Researcher: The chemical problem at this site is how to cover a patch of greasy side chains while satisfying the charged and polar groups among them. The target is a transcription regulator TrmB N-terminal domain-containing protein, and the binder is a nanobody.

The target sequence is MKELSNRQRAVELLQKLGLKEYEAKCFVALWRLPKGTAKEISETSDVPRTRVYDAIQVLEAKGFVEVQHSNPQQFRAVSVDEAAETLRQKYESRTETLIEAIEDIEPAASDADEEVTHEVWSLSGGSAIANRTQQLIDSANQEIIFVVAREDALTEELLEYLRTVQQTGISILIGAVDEPLRSRVQNELPDVRTFVSGLEWLNGSPPNQSDEVTISLLLLVDQNTILVSSIHEKNNNESEKERAVFGRGFDNGLVVIVRRLMATGLQSTDDS

The starting nanobody is EVQLVESGGGLVQAGGSLRLSCVASGITVSNRYMAWYRQPPGNERDWVATIWQDDTSYADSVKGRFTVSRDNAKNTLYLQMNSLEPEDTATYYCWDFNDGIWGQGTLVTVSS

The two are predicted to dock like this:
């Protein structure tokens, strides 16, 4: 029962990675065999024998299958780790080619580069928000202030990146919505200044509301650039579960609001 | 009403020193997140130094030469500037994080 479910899942995932159904089925069958003839592959995969050779030819061209030129021919899948690395390298190469193609496109002249202090932009999806967060941090010249509302907002990837950025001399301050979270942050980042933000209400919905949208992270870069992320707990679409807004400018209304919210914790974090 | 009033600017020879003052009214400078910025002639404002509680931070161009401090009894923020260079010529502004208030500025001119 579980083995059949795992086998079907592997076929589906391989199809999402660019293999056709029979190619995926043959690859999964070969992974279970140490090696096999086309007949043995057909019997193991339930792929018609007449279709196995075409599927194997594609797998061989993609570097997923080795051929022993015996009589009859025998085929063997490369290791899962080797196949995964081949796929990873292929997509990296495609991405680089895409970047080069896009960089050759002349952008239309527009007023899009004109800074307007009231503009606020939005982004959805955890990976896109993480990439934007790193890009904003990279643009910092003086200081980065985070306020984290949830422990999971500080992913291991972000923590490692902050340790690296701190070594460049950028000032980093991290506010946490409560003392237990501040202590956990301090343990992960011993050389970073931390404070209690005074914004405990960011941890949950307002009373009497069923809305499951919570603020996850507030980021301020160089006093004039912000990102605010939120988690939409009731959204079943994972790509829409996390959203962020960002803005730039000392006079940008969102920047002013976020700065004033952070000021509450910064003013109140001394021993007074 | 919150006001920040800078003073102590003037003309100084390269290698010299000045101490700028920022007297606050309407707020208490103790424990506040406050900063110094400067605007060189014909340029945008650049960050110089920040103070929060006992913690201070400095732009790379002024590290080791400038020191930010405060005197809570006088409700005053200071910027001690040593080893001044012609590139330090600018109008210096005091800034309050909480309310986003700027002072009027005090001009520092460093002659070569």
């Amino acid at each position: 029962m579980k083995e059949l479910s795992n086998r079907q899942r592997a076929v589906e995932l391989l199809q999402k990675l660019g293999l056709k159904e029979y190619e995926a089925k043959c690859f999964v069958a070969l992974w279970r065999l140490p090696k096999g003839t086309a007949k043995e592959i057909s019997e193991t995969s339930d792929v018609p024998r007449t279709r196995v050779y075409d599927a194997i030819q594609v797998l061989e061209a993609k570097g997923f299958v080795e051929v022993q030129h015996s009589n009859p021919q025998q085929f063997r899948a490369v290791s899962v780790d080797e196949a995964a690395e081949t796929l990873r390298q292929k997509y990296e190469s495609r991405t680089e080619t895409l970047i080069e193609a896009i960089e050759d496109i002349e952008p239309a002249a527009s007023d899009a580069d004109e800074e307007v202090t009231h503009e606020v932009w939005s982004l959805s999806g955890g990976s896109a928000i993480a990439n934007r967060t790193q890009q904003l941090i990279d643009s910092a010249n003086q200081e980065i202030i985070f306020v984290v509302a949830r422990e999971d907002a500080l992913t291991e990837e972000l923590l490692e990146y902050l340790r690296t950025v701190q070594q460049t001399g950028i000032s980093i301050l991290i506010g946490a919505v409560d003392e237990p979270l501040r202590s956990r942050v301090q343990n992960e980042l011993p050389d970073v200044r931390t404070f209690v933000s005074g914004l405990e209400w960011l941890n949950g919905s307002p009373p009497n509301q069923s809305d499951e949208v919570t603020i996850s992270l507030l980021l301020l870069v160089d006093q004039n650039t912000i990102l605010v992320s939120s988690i939409h707990e009731k959204n079943n679409n994972e790509s829409e579960k996390e959203r962020a807004v960002f803005g730039r400018g000392f006079d940008n209304g969102l920047v002013v609001i976020v700065r004033r919210l952070m000021a509450t914790g910064l003013q109140s974090t001394d021993d007074s | 009403e919150v006001q920040l009033v800078e003073s102590g600017g003037g003309l100084v020879q390269a290698g010299g020193s000045l101490r700028l003052s920022c007297v606050a009214s309407g707020i208490t400078v103790s424990n506040r997140y406050m900063a110094w910025y400067r605007q060189p002639p014909g340029n945008e404002r650049d960050w110089v130094a920040t103070i929060w509680q006992d913690d201070t931070s400095y732009a790379d161009s002024v590290k080791g030469r400038f020191t930010v401090s405060r005197d809570n009894a006088k409700n005053t923020l200071y910027l001690q500037m040593n080893s001044l260079e012609p590139e330090d010529t600018a109008t210096y502004y005091c800034w309050d994080f909480n309310d986003g208030i700027w002072g009027q500025g005090t001009l520092v001119t460093v002659s070569s």

Modeller: All structures and binding outcomes here are computed, with no experiment behind them. Numbering runs sequentially along each chain, without an antibody scheme. The nanobody ends at 112, so any higher number belongs to the target, and every mutation is in the nanobody.

Researcher: Take Y33L+F97P+N98Q. In CDR1, Tyr33 hydrogen-bonds to the target's Glu143 and Gln223. In CDR3, Phe97 lies against a patch including Ile145, Leu220, Met262 and Leu266, while Asn98 touches Ala263 and bonds to Gln267. What would you expect these mutations to do?

Modeller: Probably weaken binding greatly. No reliable pose emerges. Two aromatic rings go at once and proline constrains the loop, but no single mutation can be blamed.

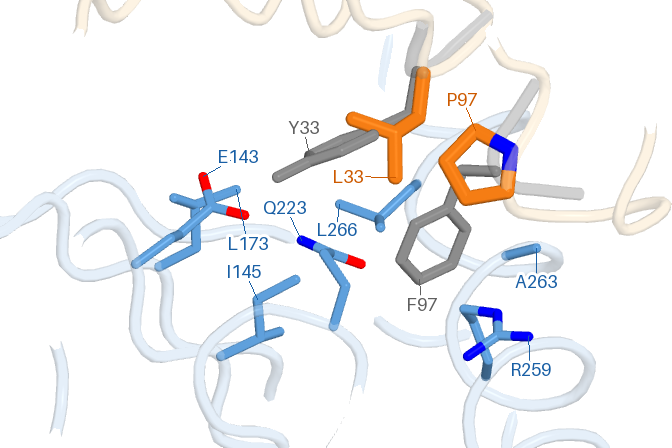
F97P and Y33L, laid onto the earlier pose near Glu143, Ile145 and Leu266, with old side chains gray, new ones orange and target residues blue. The close-ups each come from a single predicted structure, whose polar contacts are dashed; the text counts only contacts that most of the models share.

Researcher: Gln53 in CDR2 hydrogen-bonds to the target's Arg193. Would Q53R bind less well than the starting design?

Modeller: No, it is predicted to bind better, and it becomes the current lead. Arg53 gives up that bond and only grazes Gly265 and Ser268, which hardly explains the gain. Elsewhere, Tyr33 now packs against Gln223 and Trp95 against Phe250, so the benefit may be indirect.

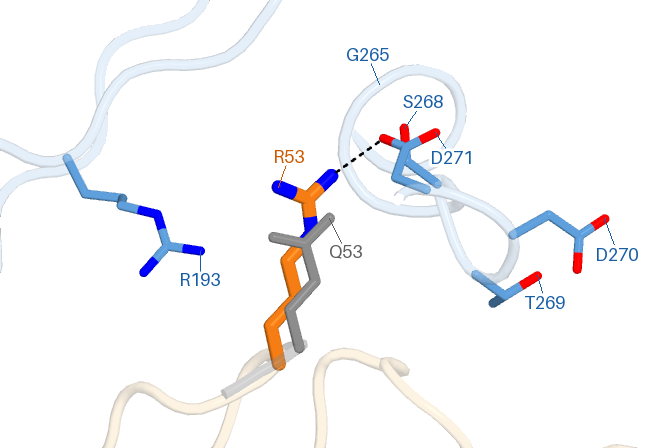
Q53R with the target's Arg193, Gly265 and Ser268.

Researcher: In CDR1, Ser30 has no lasting contact, Asn31 rests on Thr269, and Tyr33 bonds to Glu143 and Gln223. After S30Y+N31K+Y33N, is binding more or less avid?

Modeller: Much less avid, the prediction suggests, with no dependable pose. Both failed variants replace Tyr33, though each has other mutations that could be responsible.

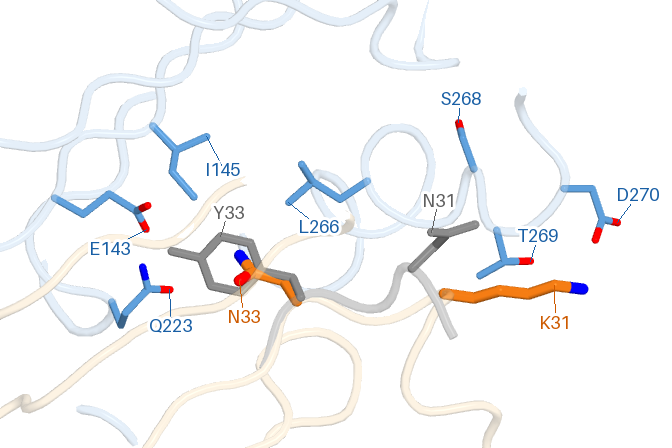
Y33N and N31K, laid onto the earlier pose near Glu143, Gln223 and Thr269.

Researcher: Does R53G+D55S+N98L make the nanobody stick better? Arg53 grazes Gly265 and Ser268, Asp55 in CDR2 forms a salt bridge with Arg193, and Asn98 rests on Ala263.

Modeller: No, predicted binding is worse. Gly53 holds no contact, Ser55 keeps only a hydrogen bond to Arg193, and Leu98 skims Arg260, Ala263 and Gln267. All three contacts look thinner, but their costs cannot be separated here.

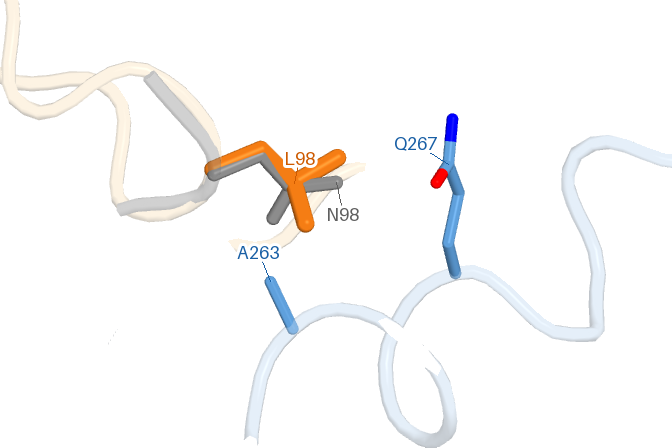
N98L beside the target's Ala263 and Gln267.

Researcher: R53T alone replaces the arginine that brushes Gly265 and Ser268. Is it a stronger binder, a weaker binder or no change?

Modeller: A far weaker binder in the prediction, with no settled pose. Such light contacts do not account for so large a loss. A short, branched side chain may suit this loop poorly.

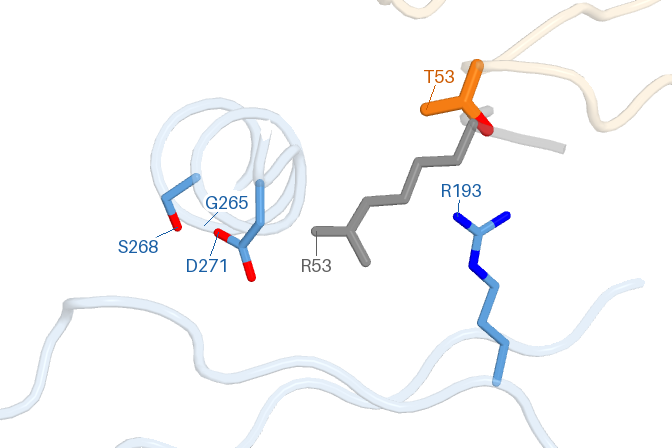
R53T near the target's Arg193, Gly265 and Ser268.

Researcher: What do you expect from R53Q+N98F+G100A? Arg53 lies by Gly265 and Ser268, Asn98 touches Ala263, and Gly100 in CDR3 has no stable partner.

Modeller: Probably weaker binding. Gln53 recovers its bond to Arg193, Phe98 lies on Ala263 and Gln267, and Ala100 just reaches Arg260, while Tyr33 loses its packing on Gln223. Undoing the helpful Q53R plausibly contributes.

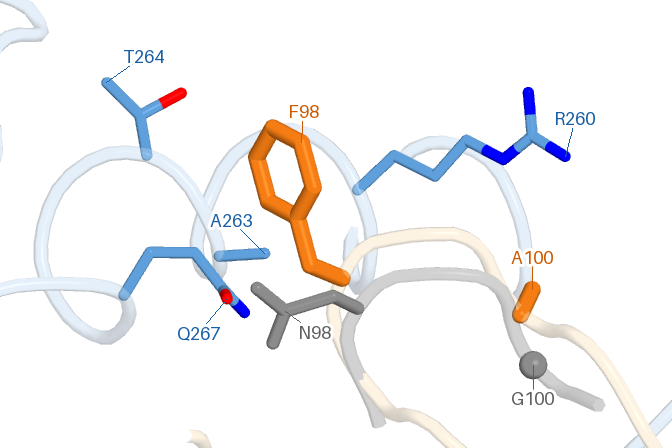
N98F and G100A with the target's Arg260, Ala263 and Gln267.

Researcher: R53Y puts a ring where arginine skims Gly265 and Ser268. Would it bind less well than the current lead?

Modeller: Yes, far less well by prediction, and no convincing pose forms. Glutamine, threonine and tyrosine all trail arginine, so its flexible reach or its charge may matter.

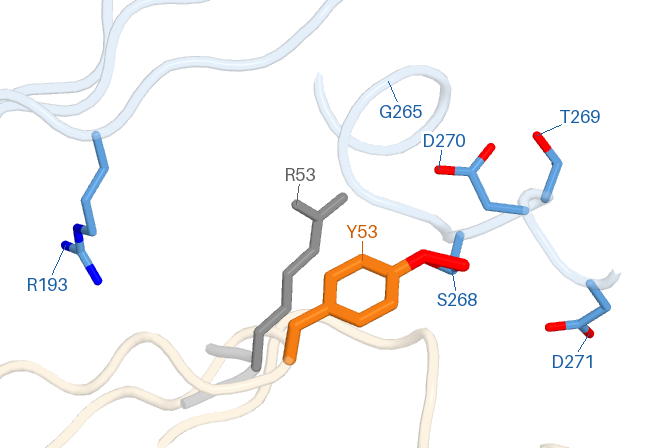
R53Y near the target's Arg193, Gly265 and Ser268.

Researcher: Now Y33N by itself. Tyr33 both packs against and hydrogen-bonds to Glu143 and Gln223. More avid or less?

Modeller: Much less, it seems, as the model cannot place the nanobody with confidence. This mutation alone is enough to lose the pose. Asparagine is polar, but probably too short to reach those partners and cover the surface beneath the ring.

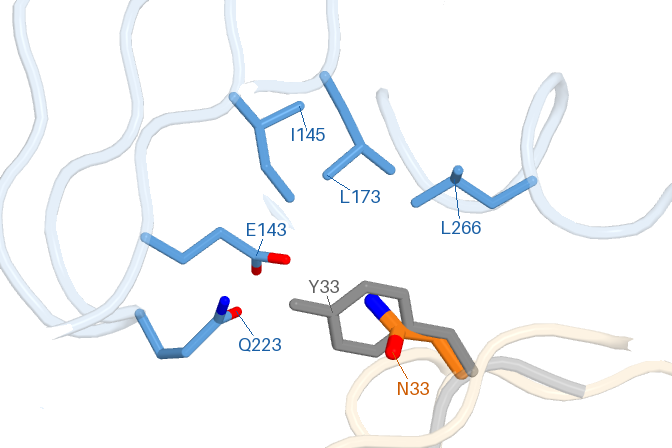
Y33N, laid onto the earlier pose near Glu143, Ile145 and Gln223.

Researcher: Ser57 in CDR2 makes only glancing contact with the target's Ser171. Does S57Y improve binding?

Modeller: No, modelled binding gets worse. Tyr57 does pack against Ser171, so the contacts offer no clear cause. A large ring may gain little from such a small polar partner.

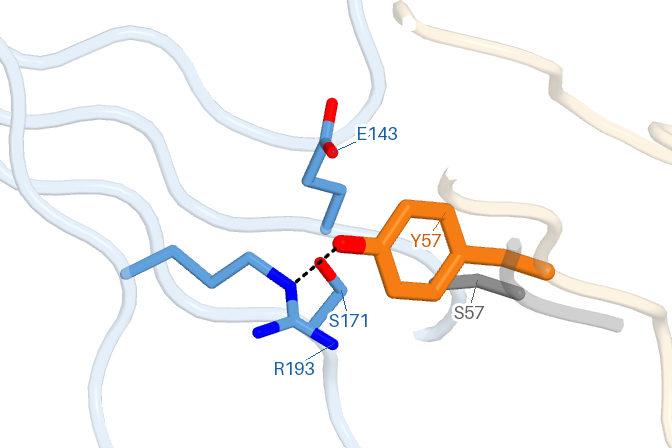
S57Y with the target's Glu143, Ser171 and Arg193.

Researcher: Asn98 rests on Ala263. Would you sort N98L alone as stronger, weaker or unchanged?

Modeller: Weaker, as computed. Leu98 rests on the same alanine and finds nothing more. With Arg260 and Gln267 nearby, this spot may be too polar to reward a greasy side chain.

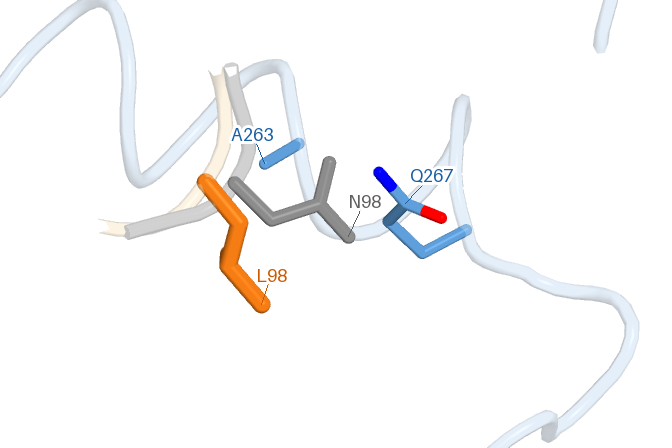
N98L beside the target's Ala263 and Gln267.

Researcher: Asp55 packs against Arg193 and forms a salt bridge with it. What should D55M do, if anything?

Modeller: Probably nothing to predicted binding, so the current lead stays. Met55 moves onto Leu173, and the nanobody's Asp54 takes over the salt bridge. That substitute partner may be why losing the charge is tolerated.

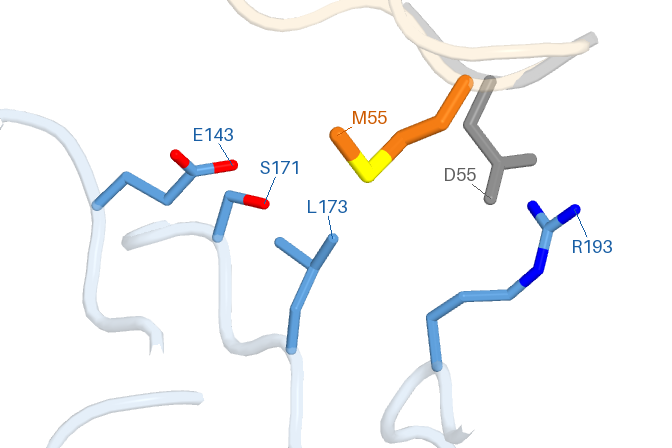
D55M with the target's Leu173 and Arg193.

Researcher: Trp52 in CDR2 covers Leu173, Arg193, Phe195 and Leu266, and hydrogen-bonds to the Leu266 backbone. Would W52L bind less well?

Modeller: No, it is expected to bind better, and it becomes the current lead. Leu52 touches Leu266 and Gln267, and Arg53 now bonds to the Leu266 backbone. Tyr33 gains packing on Leu266 and a bond from its own backbone to Gln267. The smaller side chain may let its neighbours settle closer to the target.

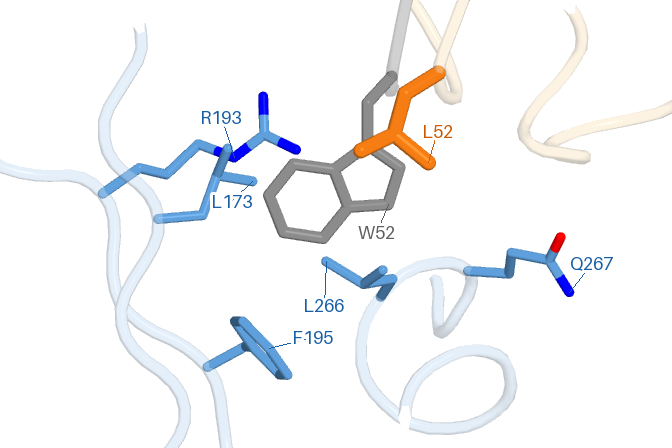
W52L with the target's Leu173, Phe195, Leu266 and Gln267.

Researcher: Consider F97L+N98G+D99G in CDR3. Phe97 covers Ile145, Leu220, Met262, Ala263 and Leu266, and its backbone bonds to Arg259. Asn98 touches Ala263, and Asp99 forms a salt bridge with Arg260. Is binding more or less avid?

Modeller: More avid in the model, so this is now the current lead. The pose shifts, with Leu97 on Ile145, Arg259, Met262 and Ala263, Gly98 grazing the helix and Gly99 free. Tyr33 trades its bonds to Gln223 and Gln267 for packing on Ile145 and Leu173. In the framework, Trp47 gains Ile170 and Tyr37 leaves Phe250. A slimmer, more flexible loop may permit better hydrophobic packing, but the credit belongs to the set.

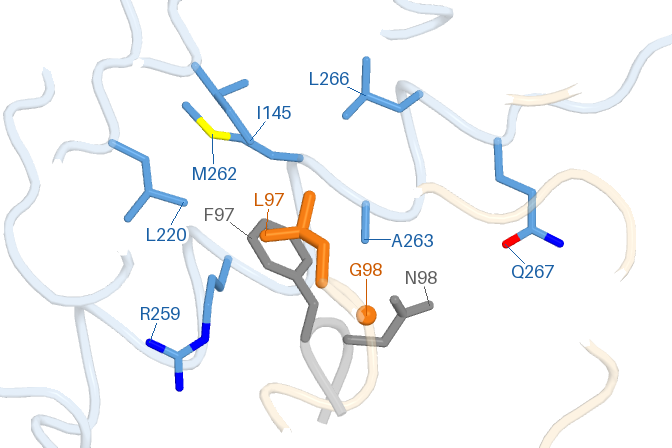
F97L and N98G with the target's Ile145, Arg259, Met262 and Ala263.

Researcher: Tyr33 now bonds to Glu143 and packs against it, Ile145, Leu173 and Leu266. Does Y33F make the nanobody stick better?

Modeller: No, predicted binding is far worse, without a trustworthy pose. Only the hydroxyl is removed, which strongly suggests that its bond to Glu143 is essential. A carboxylate covered by a plain ring would lack a donor.

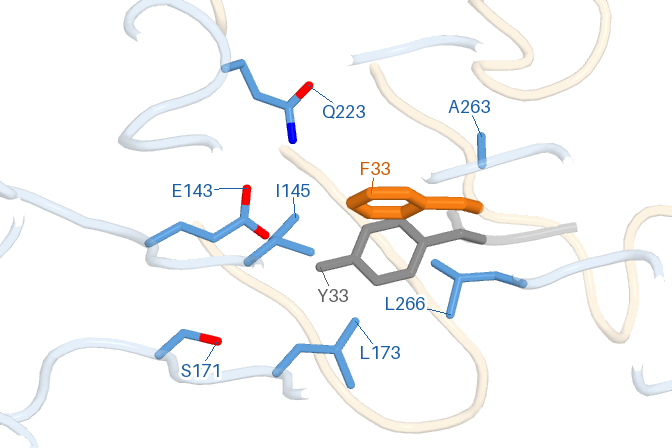
Y33F among the target's Glu143, Ile145, Leu173 and Leu266.

Researcher: Y33W replaces that same tyrosine, bonded to Glu143 among the greasy residues. Stronger, weaker or no change?

Modeller: Much weaker, by prediction. In a shifted pose, Trp33 lies on Ile145 and the helix from Arg259 to Gln267, with a backbone bond to Gln267 but no bond to Glu143. Leu97 loses Ile145, Trp47 leaves Ile170 and Ser171, and Arg53 nears the like-charged Arg193. The larger ring apparently cannot reproduce tyrosine's geometry.

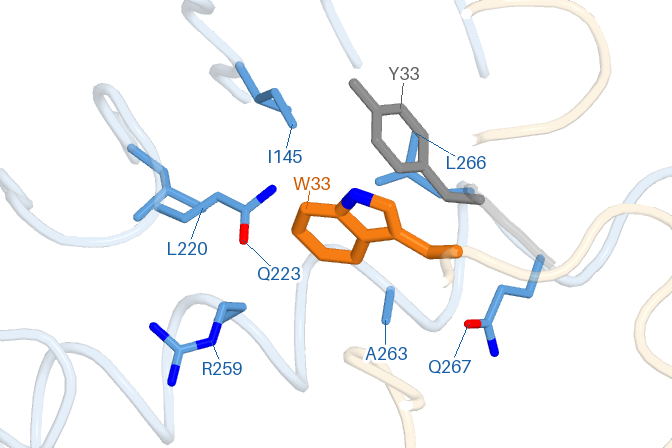
Y33W with the target's Ile145, Arg259, Leu266 and Gln267.

Researcher: What would you expect of R53Q+G98L+G100A? Arg53 bonds to the Leu266 backbone, Gly98 brushes Arg260 and Ala263, and Gly100 brushes Phe250 and Arg259.

Modeller: Probably a large loss of binding, since no credible pose appears. Glutamine at 53 and leucine at 98 each did less well earlier, and replacing two glycines could strain the loop. Their shares remain unknown.

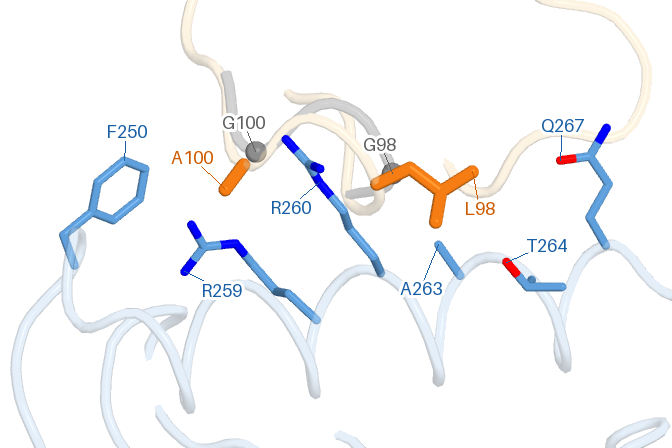
G98L and G100A, laid onto the earlier pose near Phe250, Arg259, Arg260 and Ala263.

Researcher: Ser57 now lightly touches Arg193. Would S57T bind less well than the current lead?

Modeller: No, about as well in the prediction, so it is not kept. Thr57 packs against Arg193, which also forms a salt bridge with Asp55. This edge position seems to tolerate an extra methyl without profiting from it.

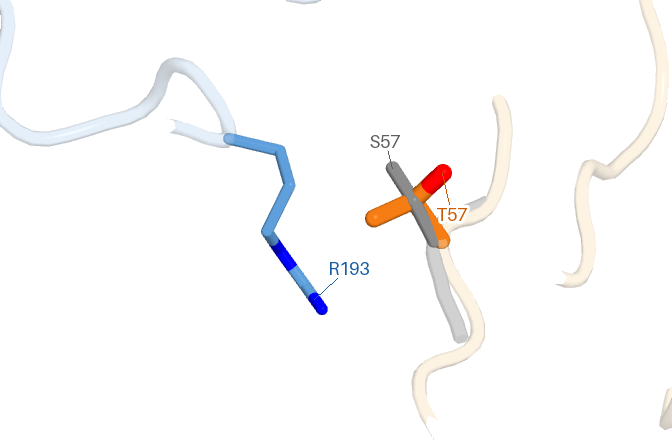
S57T beside the target's Arg193.

Researcher: Which design comes out best overall?

Modeller: The one carrying W52L+Q53R+F97L+N98G+D99G, which has a confident modelled interface and is predicted to bind far better than the start.

Its sequence is EVQLVESGGGLVQAGGSLRLSCVASGITVSNRYMAWYRQPPGNERDWVATILRDDTSYADSVKGRFTVSRDNAKNTLYLQMNSLEPEDTATYYCWDLGGGIWGQGTLVTVSS

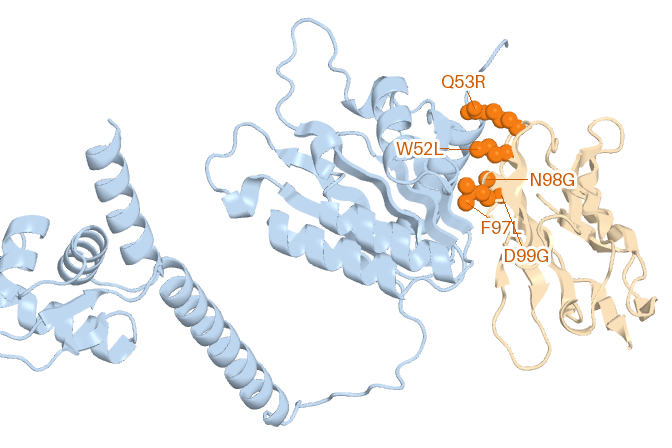
The final complex, with the target pale blue, the nanobody pale orange and the side chains that differ from the start as orange spheres.

Researcher: What does this target want from a binder?

Modeller: The predictions favor tyrosine at 33 above all, with its hydroxyl on the target's Glu143 and its ring against Ile145, Leu173 and Leu266. They favor leucine at 52 against Leu266, and arginine at 53 bonding to that residue's backbone. Leu97 sits on Ile145 and the helix around Met262, supported only as a set with glycines at 98 and 99. Tyr37, Trp47, Trp95 and Trp102 complete an aromatic rim over the target's Gln142, Ile170, Gln223 and Phe250, though none is varied here.

Position 55 tolerates methionine, and 57 a small side chain. The predictions argue against replacing Tyr33, even with another aromatic, against exchanging Arg53, and against a large ring at 57 or greasy bulk at 98.